Designing a minibinder against a Methylocystis PIN domain protein

The target is a PIN domain-containing protein from Methylocystis.

Target sequence: MLDTNISSFIIRKASEPLKRHLEKTPPADLSVSVLTEAELRFGVAKTAHATNLARLVENFLSHVAILPWTSEAAAEYALLRCDPAAKGLSLTNMDMLIAAHARAAGAVLVTNDAALLKLAPIMKVVDWTRDS

Starting binder sequence: MSGEEEEAEERKEERFYYMISDERYDLIDEFDEVMAALGLSEERDSALFARFFDELIEGRFDEAREILREAAA

Structure prediction before any mutation:
Amino acid sequence: MLDTNISSFIIRKASEPLKRHLEKTPPADLSVSVLTEAELRFGVAKTAHATNLARLVENFLSHVAILPWTSEAAAEYALLRCDPAAKGLSLTNMDMLIAAHARAAGAVLVTNDAALLKLAPIMKVVDWTRDS
Amino acid sequence: MSGEEEEAEERKEERFYYMISDERYDLIDEFDEVMAALGLSEERDSALFARFFDELIEGRFDEAREILREAAA
Repeated sequence: MLDTNISSFIIRKASEPLKRHLEKTPPADLSVSVLTEAELRFGVAKTAHATNLARLVENFLSHVAILPWTSEAAAEYALLRCDPAAKGLSLTNMDMLIAAHARAAGAVLVTNDAALLKLAPIMKVVDWTRDS
Repeated sequence: MSGEEEEAEERKEERFYYMISDERYDLIDEFDEVMAALGLSEERDSALFARFFDELIEGRFDEAREILREAAA
């Protein structure tokens, strides 16, 4: 599951490490949360004269699975919000919702956010902007 | 598993690789530079922007580049 920042890098300009990871991954295995779709569509809606940005966002979304929010994701959010491993991290509600969605879907969360990467003890999270 | 489904999946994968290509990223950067140099905007020059991004998304990079040359002339 690609987070919103990684998705934005793919739309505008992926780094060389990010491109290499994408080239090794079947496109059918790429997903985003519907919450990432919401954030990308908000980025378009708030931008005056955003016809080109809208086209780039639609093109990206056409290549990934958009995973709907579920009751399982809501249950994982409640667990994650109470987990001691998440306490003291600089996570927004949106970050925690997206992380919980990745856990519920059994997906690896792809992010470059240092706070999300610190969730590694309790979920599958990787930084594709780095070679490792 | 039909031949039609397999061909459609190959075209979708091909279009994905156009999206993450260096040529696409370079054309977006070049477009931004040309528009800034000429003082063009999407509000005032919507047809130019529409033509360029249509060709870019379809992976027709030679056509997208020609649009930039025409605009810069």

All structures and binding effects described here are computed, not measured.

The first candidate carries K12L/L56F. Binder K12, in helix 1, rests against target H63, while binder L56, in helix 3, only grazes the target's own L56. This variant's predicted binding is far weaker than that of the starting sequence, which remains the working design. No reliable bound structure emerges, so contacts cannot explain the loss.

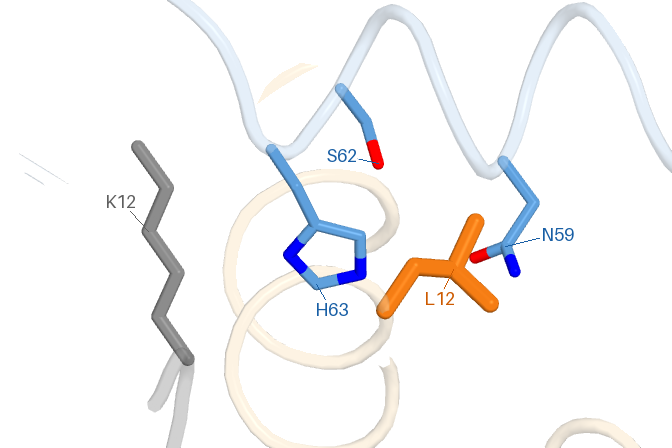
K12L, overlaid on the earlier pose near target N59, S62 and H63, with the old side chain gray, the new one orange and target residues blue. In every panel, a dashed line is a polar contact in that particular model; a bond that most other predictions lack is treated as absent in the text.

Next, R24W replaces a helix 2 arginine that hydrogen-bonds to the backbone of target I11. Introduced into this binder, the edit greatly improves predicted binding. The tryptophan gives up that bond and settles against target L56, as does binder I28, while binder E42 gains a salt bridge to target R55. Covering the hydrophobic leucine plausibly contributes. R24W enters the working design.

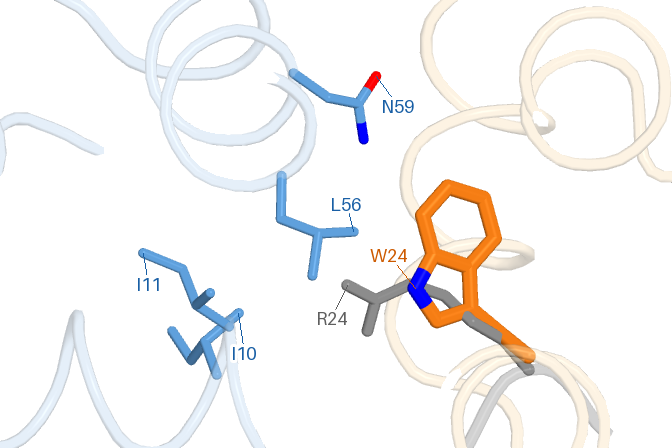
R24W beside target I10, I11, L56 and N59.

F16L/F49Y changes two phenylalanines: binder F16 nestles among target L22, P27, L30 and H63, and binder F49 touches target T51. Predicted affinity falls sharply relative to the working design, and the complex cannot be modelled with confidence. Leucine may underfill the largely hydrophobic site, though either edit could be responsible.

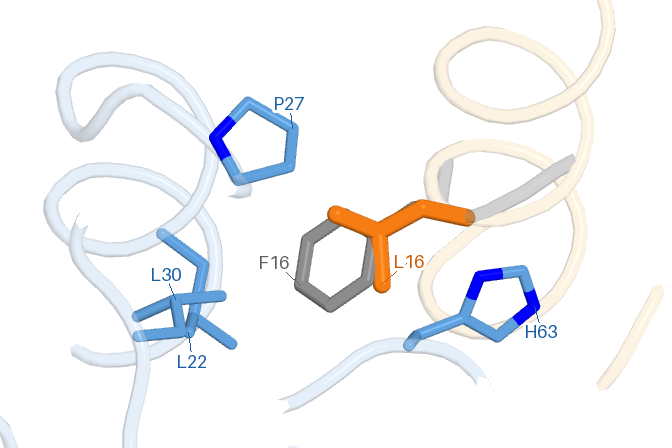
F16L among target L22, P27, L30 and H63.

Y25M/F31Q alters helix 2. Binder Y25 hydrogen-bonds to the backbone of target I10 and A14 and lies along target R12, K13, A14 and K19; binder F31 hardly reaches target N52. In silico, affinity declines steeply. Methionine keeps contact with target R12 and K13 but makes neither backbone bond, a likely cost, although the glutamine's share is unknown.

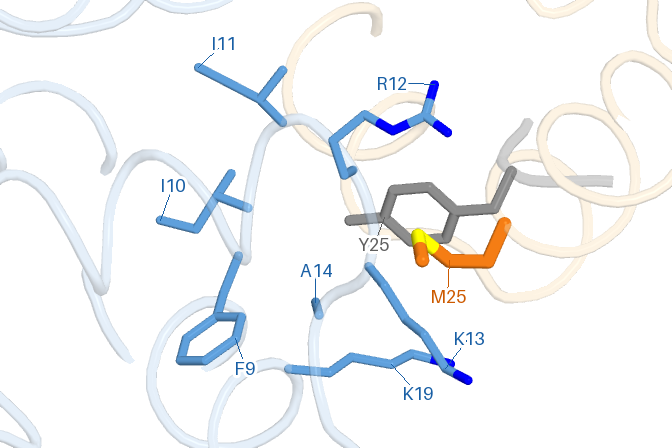
Y25M beside target I10 through A14 and K19.

F16Q/F53Y edits the binder ring seated among target L22, P27, L30 and H63, along with a helix 3 ring against target N52, R55 and L56. This candidate is predicted to engage the target far less tightly than the working design does. It finds no dependable placement. Polar glutamine probably suits its hydrophobic surroundings poorly, but its effect is not isolated.

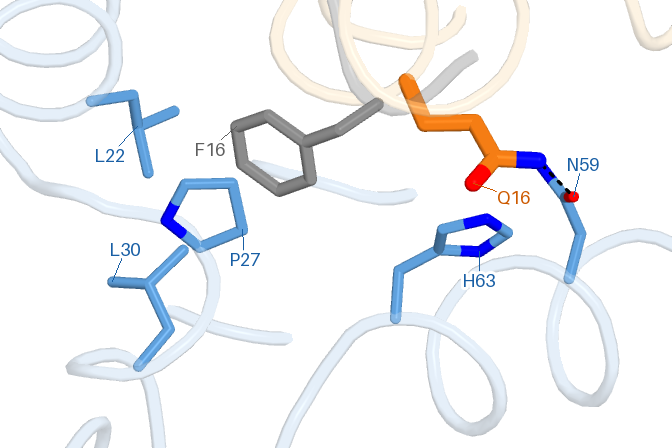
F16Q with target L22, P27, L30 and H63.

G3P/F53L pairs a helix 1 glycine lacking any steady target contact with the same ring against target N52, R55 and L56. Computed binding is stronger than the working design's, and both edits are carried forward. Leucine still meets target R55 and L56, and nearby binder E42, S46 and F49 gain packing against target H49, T51 and N52, respectively. Binder W24 and I28 ease off target L56, and binder K12 off target H63. A smaller side chain may let helix 3 seat better, though the proline could also contribute.

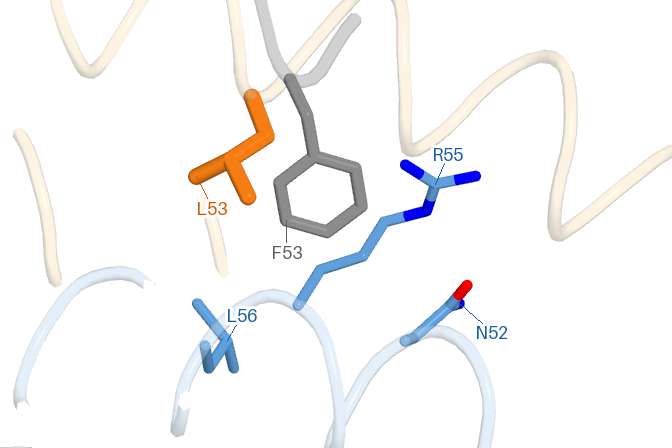
F53L against target N52, R55 and L56.

In K12R/E13A, the original lysine only skims target S62 and H63, and the glutamate leans on target P27. Together the edits severely impair predicted binding. Arginine remains marginal and alanine still touches target P27, so local contacts explain little. Farther away, binder S46 and F49 lose their packing on target T51 and L56.

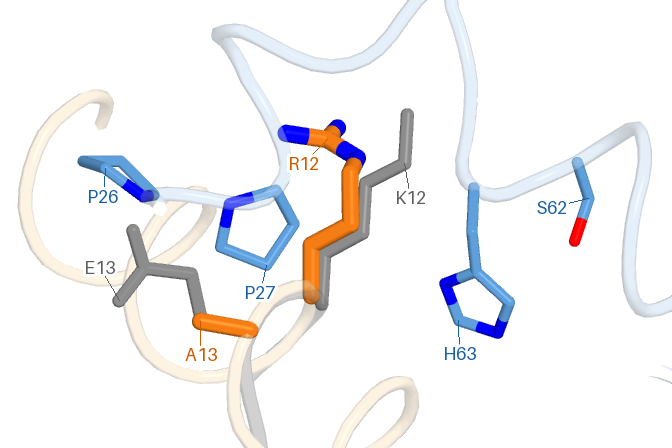
K12R and E13A near target P26, P27, S62 and H63.

K12M/I20M replaces that lightly engaged lysine and an isoleucine resting on target L22. Expected affinity drops far below the working design's. Without a trustworthy model of the complex, the cause stays unresolved.

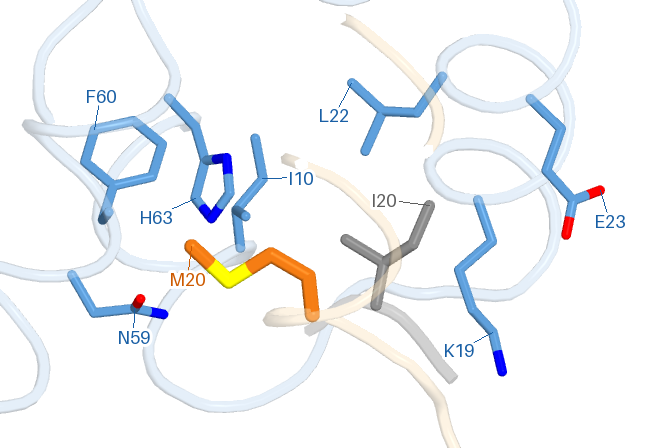
I20M, overlaid on the earlier pose, near target I10, K19, L22 and F60.

R15Q/D45E changes binder R15, which brushes target H63, and binder D45, which hydrogen-bonds to target N52. In silico, affinity improves, and both edits join the working design. Glutamine stays peripheral and glutamate preserves the bond, while binder K12 now hydrogen-bonds to target S62 and packs against it and target H63. Removing a neighboring positive charge may help that lysine settle, or the longer acid may reach its partner more comfortably.

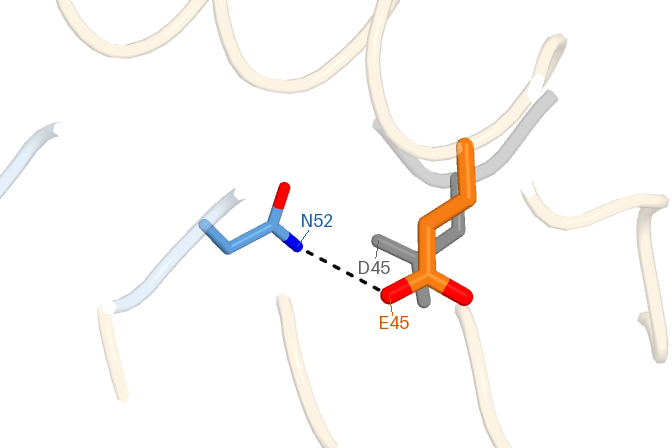
D45E beside target N52.

E42N/F49L falls in helix 3, where binder E42 touches and hydrogen-bonds to target H49, and binder F49 now spans target N52, R55 and L56. The binder bearing these edits is predicted to hold the target much less tightly. Asparagine scarcely reaches the histidine, leucine shifts to target T51 and N52, and binder E45 loses its hydrogen bond. Both replacements may be too short to maintain the helix's arrangement.

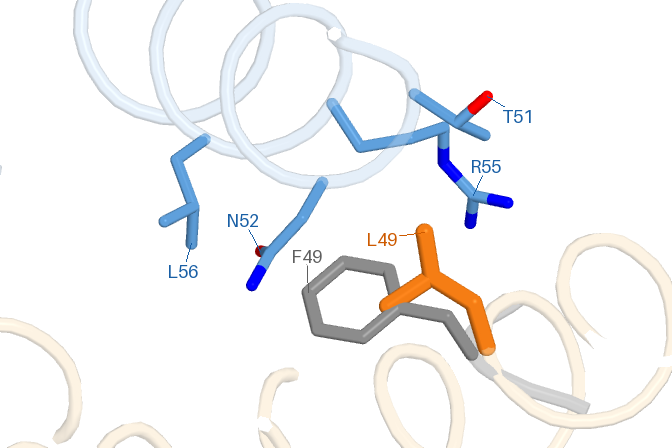
F49L with target T51, N52, R55 and L56.

E42Q/E45F replaces the two binder glutamates that hydrogen-bond to target H49 and N52. Modelled binding is much weaker than the working design's, and no convincing bound arrangement appears. A phenylalanine side chain cannot supply the bond to target N52, which may be part of the reason.

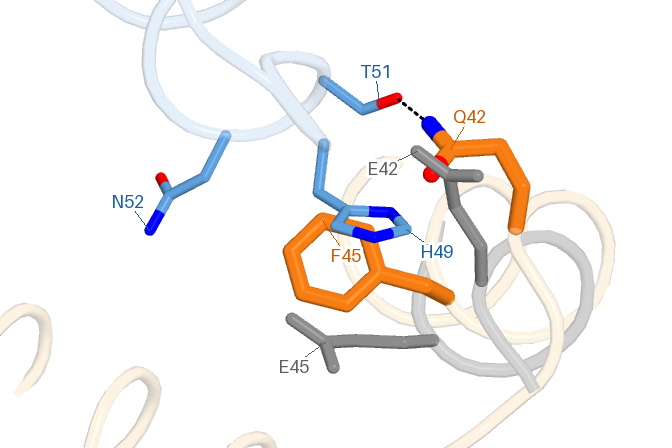
E42Q and E45F near target H49, T51 and N52.

I20T changes only the isoleucine lying against target L22. On its own, this edit strongly impairs predicted binding. Threonine makes just glancing contact with target I10, K19 and L22, and binder K12 loses its hold on target S62. The site seems to need more hydrophobic bulk than a small, polar side chain offers.

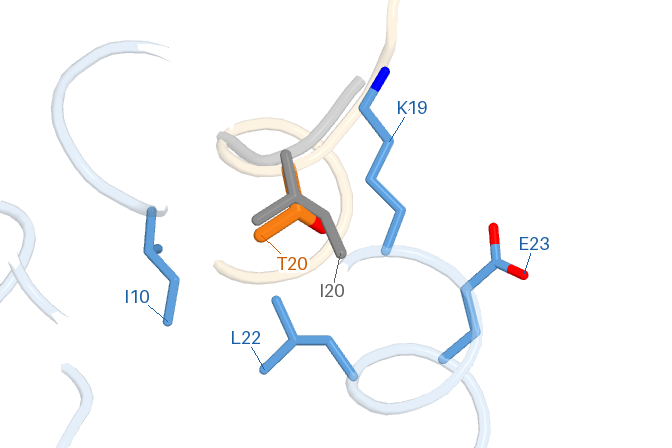
I20T near target I10, K19, L22 and E23.

E13I substitutes a branched hydrocarbon for the glutamate touching target P27. Predicted affinity roughly matches that of the working design, which keeps its glutamate. Isoleucine makes the same contact, suggesting that charge matters little here. The earlier K12R/E13A loss may therefore reflect the arginine or alanine's small size.

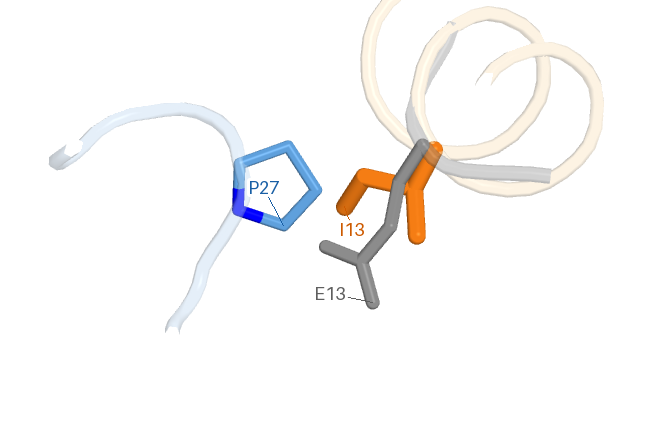
E13I against target P27.

F49I alone replaces the binder ring spanning target N52, R55 and L56. In silico, affinity declines sharply. Like leucine before it, isoleucine meets target T51 and N52 instead, and binder E45, S46 and L53 each lose a contact. A new salt bridge from binder D54 to target R55 does not compensate. The ring's reach and flat face probably help position helix 3.

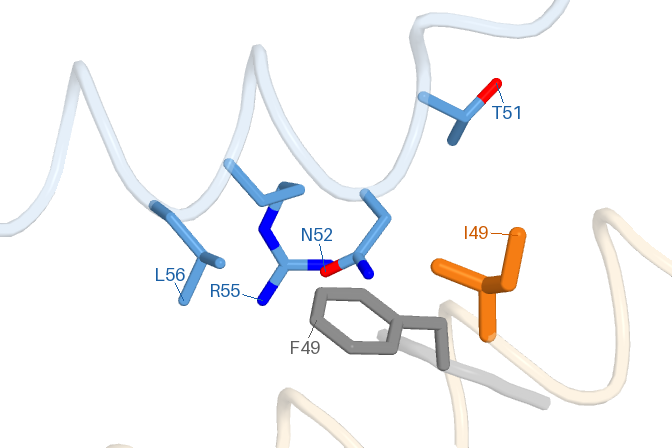
F49I with target T51, N52, R55 and L56.

F16T/F31Y revisits the binder phenylalanine among target L22, P27, L30 and H63 and the one grazing target N52. This candidate is expected to bind far less tightly than the working design. Its placement is uncertain, as with every candidate replacing binder F16. That pattern suggests a need for the large ring, although each replacement comes with a second edit.

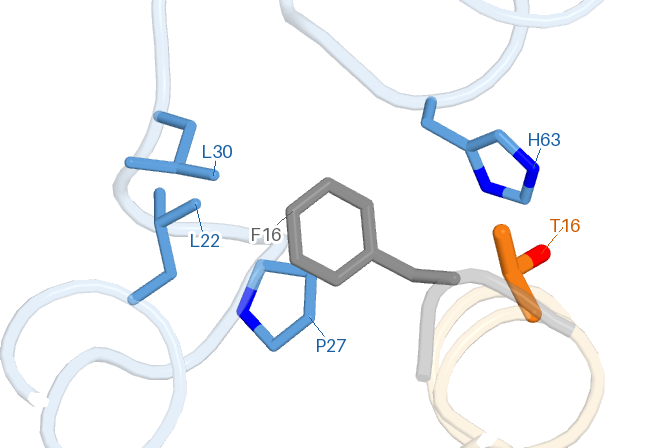
F16T, overlaid on the earlier pose, among target L22, P27, L30 and H63.

Y25N/L53K replaces the tyrosine bonded to the backbone of target I10 and A14 and the leucine against target R55 and L56. Predicted binding is far weaker than the working design's. Asparagine appears too short to make those bonds, while lysine loses target L56 and brings positive charge beside target R55. Either change could be costly.

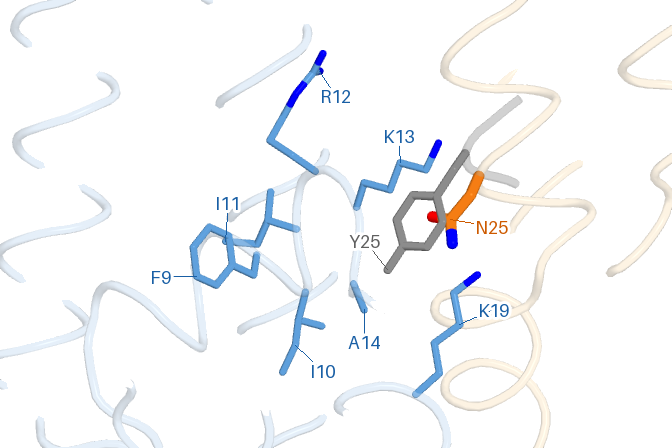
Y25N beside target I10 through A14 and K19.

W24R restores the starting arginine in place of a tryptophan that now only brushes target L56 and N59. The reversal impairs predicted binding. Arginine regains its bond to the backbone of target I11, but binder K12 loses target S62. Tryptophan is thus preferred in both backgrounds, although its sparse contacts here do not explain why.

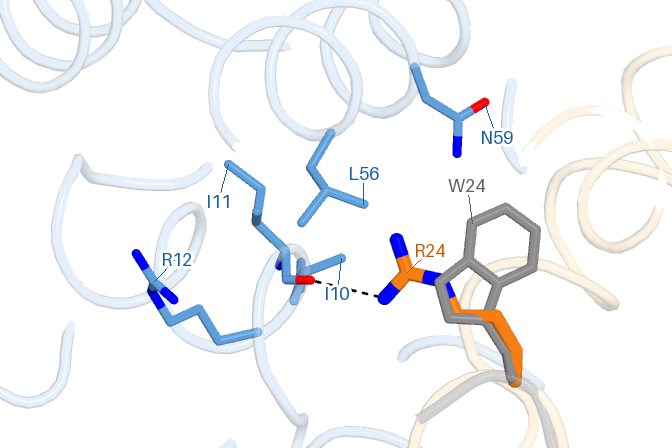
W24R near target I11, R12, L56 and N59.

Q15E/I20V adds an acid where binder Q15 skims target H63 and shortens the isoleucine on target L22. Computed affinity decreases relative to the working design. Both replacements keep those contacts, yet binder K12 again parts from target S62. The new charge may divert the lysine, or valine may fill its site less fully.

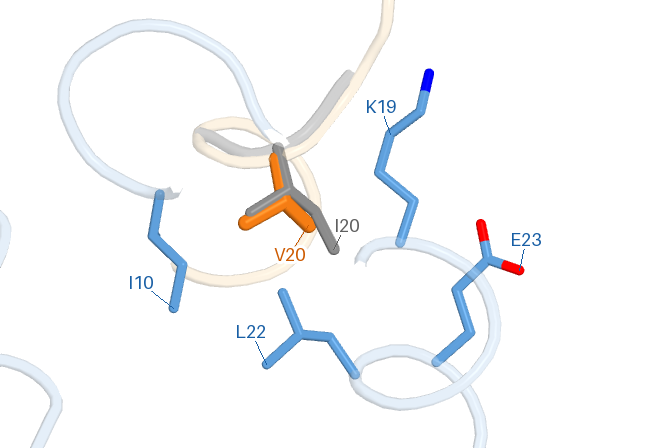
I20V near target I10, K19, L22 and E23.

The best design overall carries G3P/R15Q/R24W/D45E/F53L. It is predicted to bind far better than the starting binder, with a confidently modelled interface.

Final sequence: MSPEEEEAEERKEEQFYYMISDEWYDLIDEFDEVMAALGLSEERESALFARFLDELIEGRFDEAREILREAAA

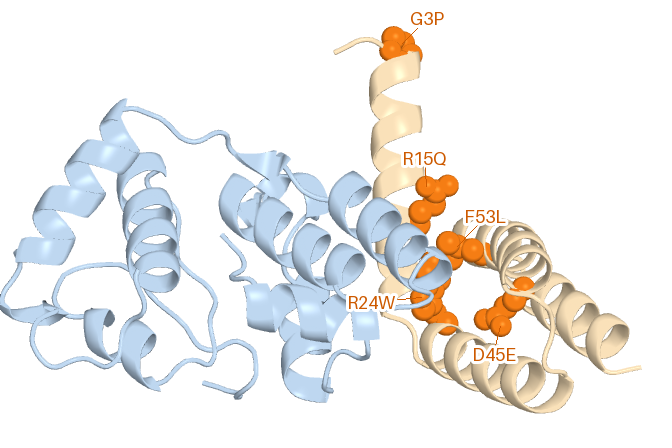
The final complex, with the target pale blue, the binder pale orange and side chains that differ from the start as orange spheres.

The predictions favor hydrophobic anchors on helix 1: binder F16 among target L22, P27, L30 and H63, and binder I20 against target L22. They also favor binder K12 reaching target S62, a contact that arrives with the R15Q/D45E pair, while binder position 13 accepts glutamate or isoleucine. On helix 2, they prefer tryptophan at 24 and tyrosine at 25, which combines packing with hydrogen bonds to the target backbone. On helix 3, they favor aromatic F49 and aliphatic L53 over target R55 and L56, with binder E42 and E45 hydrogen-bonding to target H49 and N52.

The predictions disfavor shrinking binder positions 16, 20, 25 or 49, making the hydrophobic anchors polar, placing positive charge at binder position 53, or giving up the helix 3 hydrogen bonds. Single edits support the preferences at binder positions 20, 24 and 49; the other preferences rest on paired edits and are less certain.